The starting design is an antibody Fv, with a heavy chain (HC) and a light chain (LC), for which modelling finds no reliable way to sit on the target. That target is a RelE/StbE family mRNA interferase toxin from a type II toxin-antitoxin system of Mergibacter septicus.

Target: MKNESNKVQNYVLSKRFKKDITNLSKSHPEILISKRFTEVFNLLINGKPLPEIYKDHALSGNMQGIRDCHIYNDLILLYEIKEDVISFIRLGSHSELFD

Starting design: VH: QVQLQQSGADLVRPGASVKLSCTASGFTFTKSYMHWVKQRPEQGLEWIGRIYPKNGDTKYAPKFQDKATLTADTSSNTAYLQLSSLTSEDTAVYYCGRDDDEISWGQGTTLTVSS VL: DIVMTQSQKLMSTSVGDRVSITCKASQIVSFLLAWYQQKPGQSPKPLIYLVTQRATGVPDRFTGSGSGTDFTLTINNVQSDDLADYFCLQRLSGSLTFGAGTKLELK

All structures and binding outcomes here are computed, not measured. Residues are numbered sequentially along each chain, without an antibody numbering scheme. Each design is built on and compared with the best so far, called the template.

## LC Q53E

Does LC Q53E lose predicted affinity for the target? No, it gains affinity and becomes the template. The Fv now settles into a pose, with E53 in CDR-L2 lying against target K18 and forming a salt bridge. Pairing a negative charge with this helix lysine probably helps anchor the loop, as neutral glutamine cannot do so strongly.

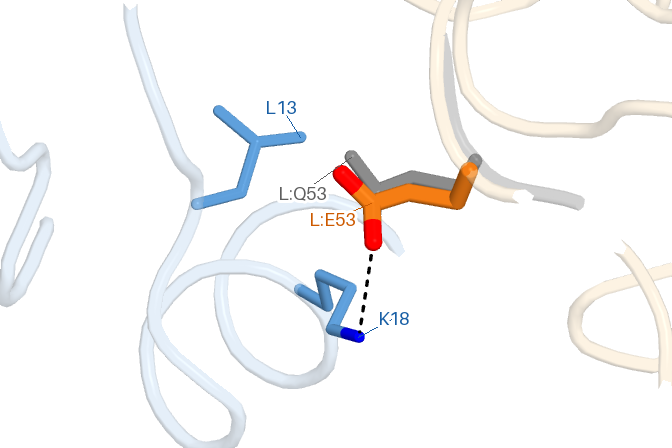
LC Q53E beside target L13 and K18, with the old side chain gray, the new one orange and target residues blue. Each close-up shows one of several predicted models, with close polar atoms joined by dashes; the discussion ignores those that don't recur across predictions.

## LC V51L

Is LC V51L predicted to bind more tightly than the template? No, about as tightly, so valine stays. Both side chains only graze target Y11 from CDR-L2, and the extra carbon finds no new partner.

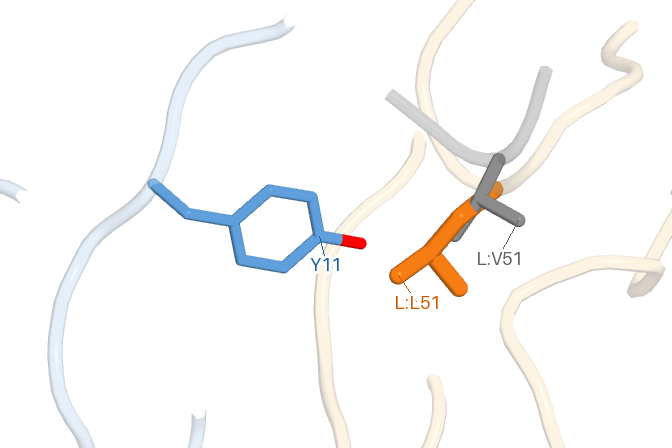
LC V51L with target Y11.

## LC S30L

Should I prioritize LC S30L? There is no particular reason to, as predicted binding is essentially unchanged. S30 in CDR-L1 hydrogen-bonds to the backbone of target L32 and rests against target F37. Leucine gives these up for target F41, while the pose shifts and LC F31 picks up target F37. The trade appears even, and the template keeps serine.

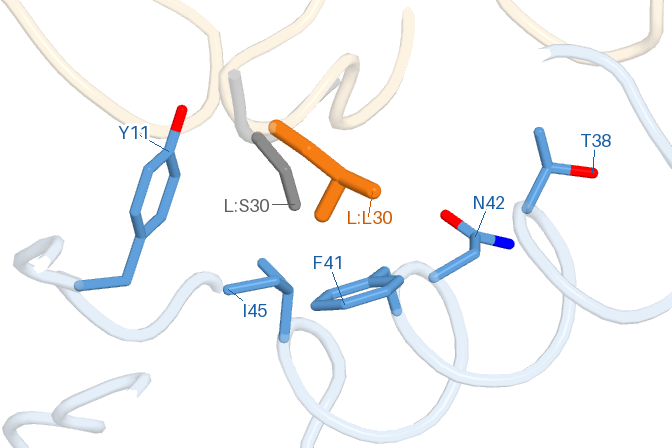
LC S30L with target Y11, T38, F41, N42 and I45, the old binder overlaid on the new pose.

## LC F31Y

Does LC F31Y lose affinity in the model? Yes, a great deal. F31 in CDR-L1 nestles among target Y11, L13, F17, I21 and F41, whereas the tyrosine design has no dependable pose. This largely hydrophobic pocket probably has neither room nor a partner for the added hydroxyl.

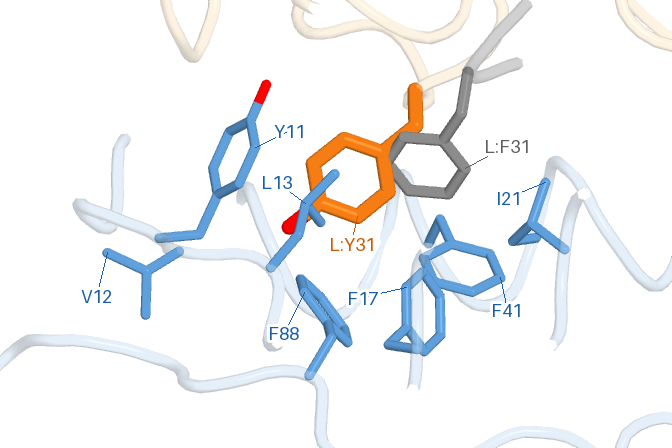
LC F31Y with target Y11, V12, L13, F17, I21, F41 and F88.

## HC D101E

Is HC D101E expected to bind more tightly than the template? Yes, and it becomes the new template. In CDR-H3, aspartate's hydrogen bond to target T22 gives way to glutamate packing against the same residue. The longer side chain may fit the helix surface better while keeping a negative charge near its lysines.

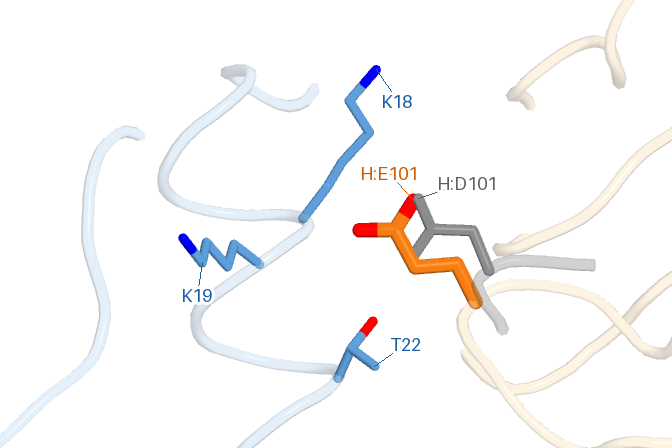
HC D101E with target K18, K19 and T22.

## LC V51T

Should I prioritize LC V51T? No, predicted binding falls. Threonine brushes target Y11 just as valine does. Elsewhere, HC Y33 gains contact with target K26, and the LC G66 backbone loses its hydrogen bond to target Y11. A polar group may be unwelcome here, though the local contacts do not show why.

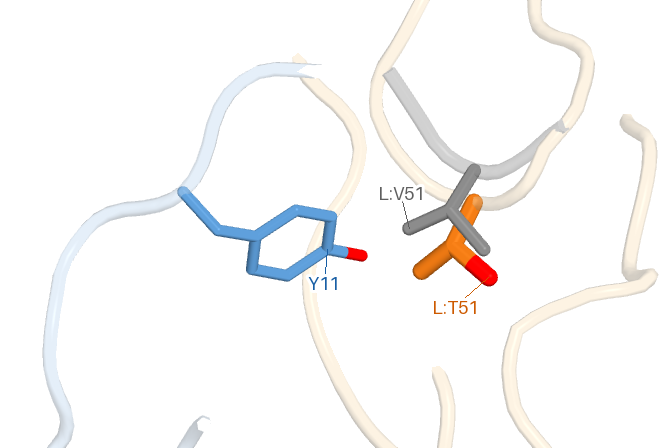
LC V51T with target Y11.

## LC I28P

Does LC I28P lose predicted affinity? Yes, it does. I28 in CDR-L1 leans on target T38, but proline only skims target T38 and N42, and the pose moves. Its shorter reach and constrained backbone could both contribute.

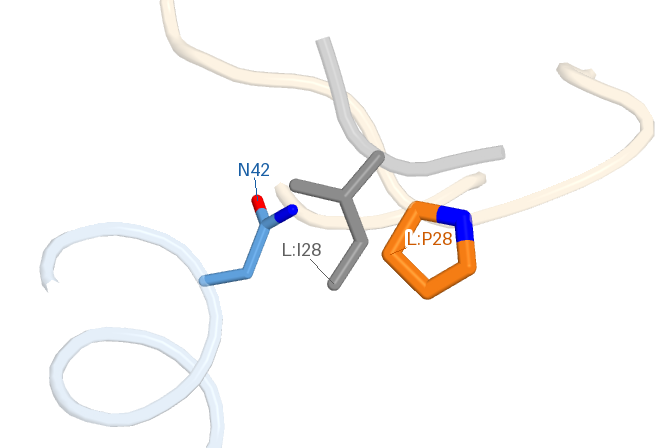
LC I28P with target N42, the old binder overlaid on the new pose.

## LC F31S/S93G

Does LC F31S/S93G bind more tightly than the template in the model? No, far less tightly, and no reliable pose remains. In the template, F31 contacts target Y11, L13, I21, F41 and F88, while S93 in CDR-L3 just reaches target P29. Emptying the hydrophobic pocket is the likelier cause, but this design cannot separate the substitutions.

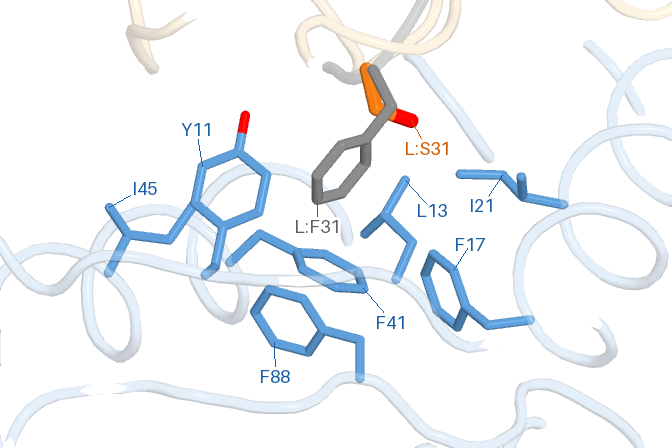
LC F31S with target Y11, L13, F17, I21, F41, I45 and F88, the variant overlaid on the earlier design's pose.

## LC E53D/S93N

Should I prioritize LC E53D/S93N? No, binding is expected to fall. By now E53 lies against target L13 as well as K18. Aspartate keeps the K18 contact and salt bridge but loses L13, while asparagine at LC 93 grazes target P29 as serine does. The shorter acid is a suspect, although either change could contribute.

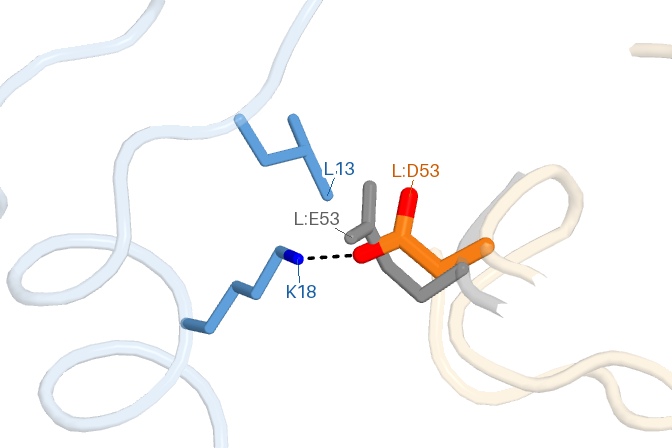
LC E53D with target L13 and K18.

## HC D100I

Does HC D100I lose computed affinity? Yes, affinity drops. D100 in CDR-H3 forms a salt bridge with target K26, which isoleucine exchanges for contact with target S25. The pose shifts, and LC F31 loses target I21. A hydrophobic contact with a small polar residue seems poor compensation for the charge pair.

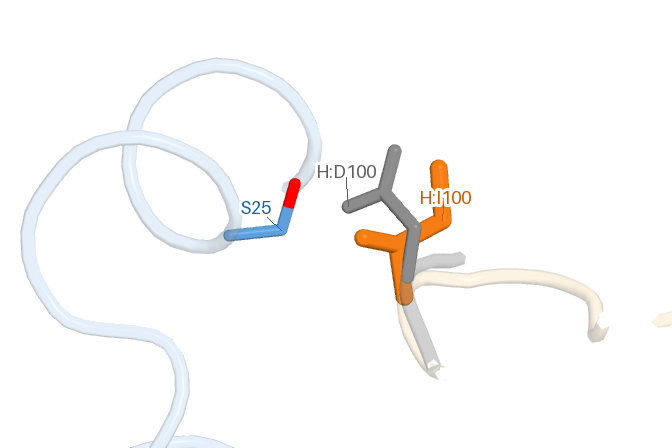
HC D100I with target S25, the old binder overlaid on the new pose.

## LC F31I

Is LC F31I predicted to bind more tightly than the template? No, much less tightly. Isoleucine touches target F17 and I21 but gives up target Y11, L13, F41 and F88. The hydrogen bond from the LC G66 backbone to target Y11 also goes. Hydrophobicity alone seems insufficient, and the pocket probably needs phenylalanine's reach and flat ring.

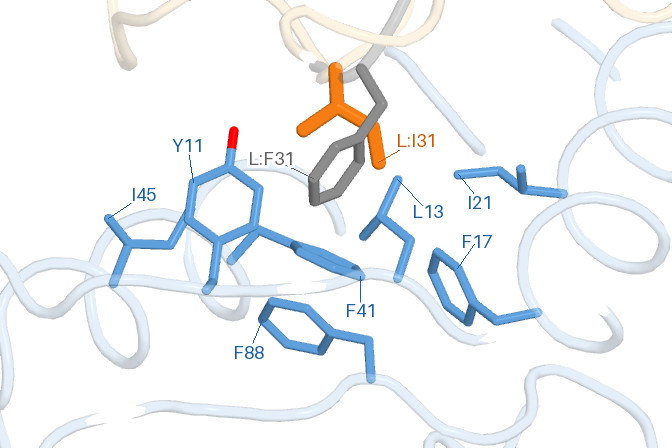
LC F31I with target Y11, L13, F17, I21, F41, I45 and F88.

## LC E53D

Should I prioritize LC E53D on its own? No, predicted binding falls. The salt bridge to target K18 survives, but the target L13 contact disappears and the pose shifts. Shortening this side chain is therefore enough to hurt, which suggests that glutamate's length matters along with its charge.

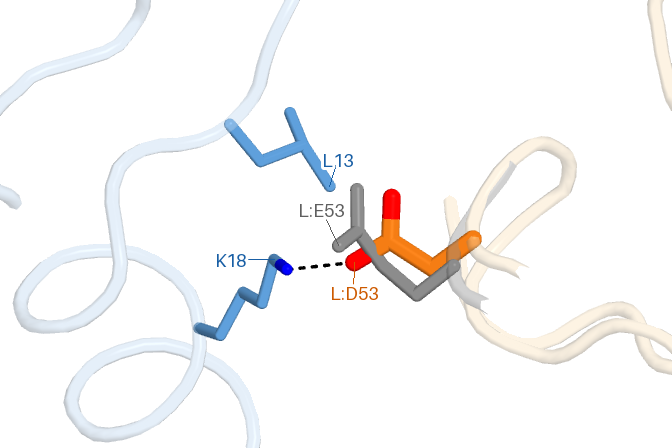
LC E53D with target L13 and K18.

## HC Y52K/LC S93F

Does HC Y52K/LC S93F lose predicted affinity? No, it gains a great deal, and both substitutions enter the template. Where serine hardly reaches target P29, F93 lies across target P29, E30 and I33. HC 52, in CDR-H2, makes no lasting target contact as either tyrosine or lysine.

The surrounding contacts rearrange too. LC I28 gains target I33, LC F31 gains target F37, and LC Y49 hydrogen-bonds to target K18, while LC S30 loses F37 and LC L92 loses I33. An aromatic ring covering this partly hydrophobic patch is a plausible explanation, but neither substitution is tested alone.

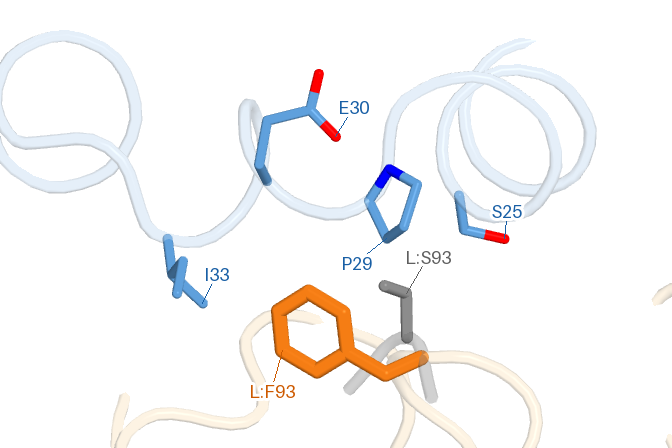
LC S93F with target S25, P29, E30 and I33.

## LC F31Y on the updated template

Is LC F31Y now expected to bind more tightly than the template? No, far less tightly. Here F31 sits against target Y11, I21, F37 and F41, and tyrosine again leaves the Fv without a settled pose. Even the improved interface apparently cannot accommodate the hydroxyl.

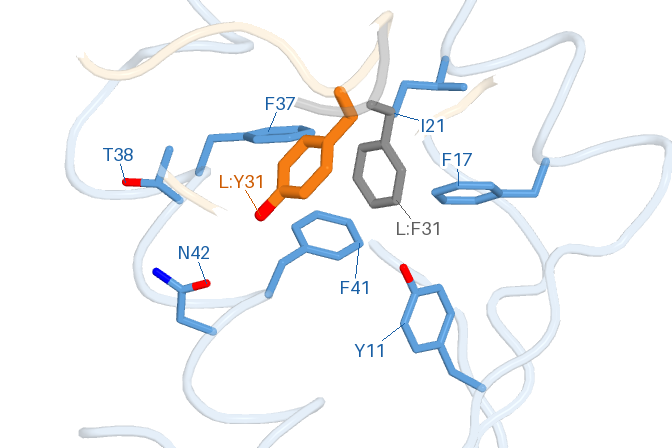
LC F31Y with target Y11, F17, I21, F37, T38, F41 and N42.

## LC L50A

Should I prioritize LC L50A? No, predicted binding falls sharply and the pose becomes uncertain. L50 in CDR-L2 contacts target L13, K18 and I21, linking a strand to a helix. Alanine's methyl group is probably too small to fill that space.

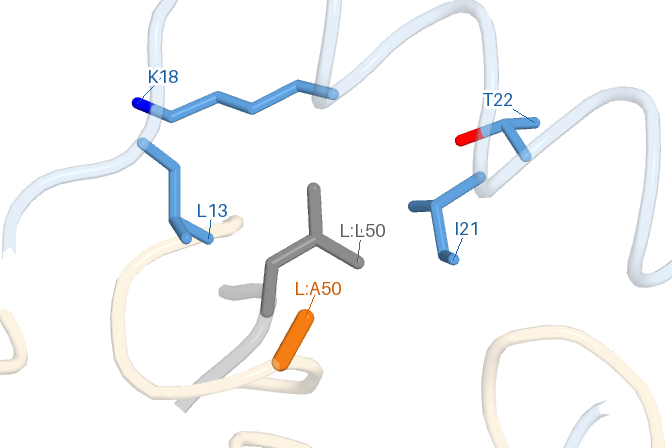
LC L50A with target L13, K18, I21 and T22.

## LC V51I

Does LC V51I lose affinity in the model? No, it gains affinity and is carried forward. Isoleucine still only brushes target Y11, and both LC F31 and the LC G66 backbone lose their contacts with that tyrosine. The contacts do not explain the gain. They also caution against blaming the lost G66 hydrogen bond for earlier declines.

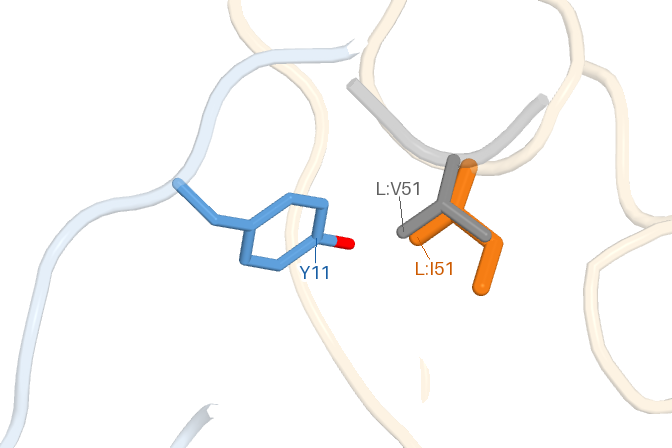
LC V51I with target Y11.

## What this target wants

The best design carries HC Y52K/D101E and LC V51I/Q53E/S93F. It is predicted to bind far better than the start, with a confidently modelled interface.

Final design: VH: QVQLQQSGADLVRPGASVKLSCTASGFTFTKSYMHWVKQRPEQGLEWIGRIKPKNGDTKYAPKFQDKATLTADTSSNTAYLQLSSLTSEDTAVYYCGRDDEEISWGQGTTLTVSS VL: DIVMTQSQKLMSTSVGDRVSITCKASQIVSFLLAWYQQKPGQSPKPLIYLITERATGVPDRFTGSGSGTDFTLTINNVQSDDLADYFCLQRLFGSLTFGAGTKLELK

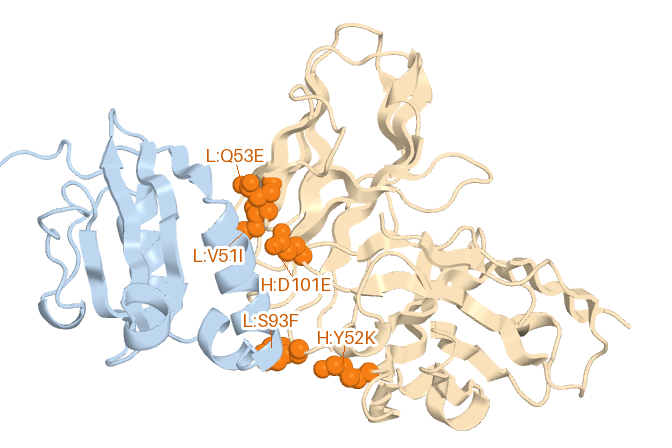
The final complex, with the target pale blue, the binder pale orange and side chains that differ from the start shown as orange spheres.

The predictions favor an interface carried mostly by the LC against the target's helices. At its core, keep phenylalanine at LC 31 against target I21, F37 and F41, and leucine at LC 50 against target L13, K18 and I21. They also favor phenylalanine at LC 93 over target P29, E30 and I33, with the caveat that it arrives alongside HC Y52K. LC I28, S30, L32 and L92 supply supporting contacts.

Near the target's lysines, the predictions favor acids. Glutamate at LC 53 pairs with target K18 while reaching L13, glutamate at HC 101 rests on target K18 and T22, and framework LC Y49 adds a hydrogen bond to K18. Aspartate beats isoleucine at HC 100, although its salt bridge is not among the final contacts. At LC 51, isoleucine is preferred for reasons that remain unclear.

The predictions argue most strongly against replacing LC F31, even with tyrosine or isoleucine, and against trimming LC L50 to alanine. They also discourage aspartate at LC 53, proline at LC 28 and threonine at LC 51.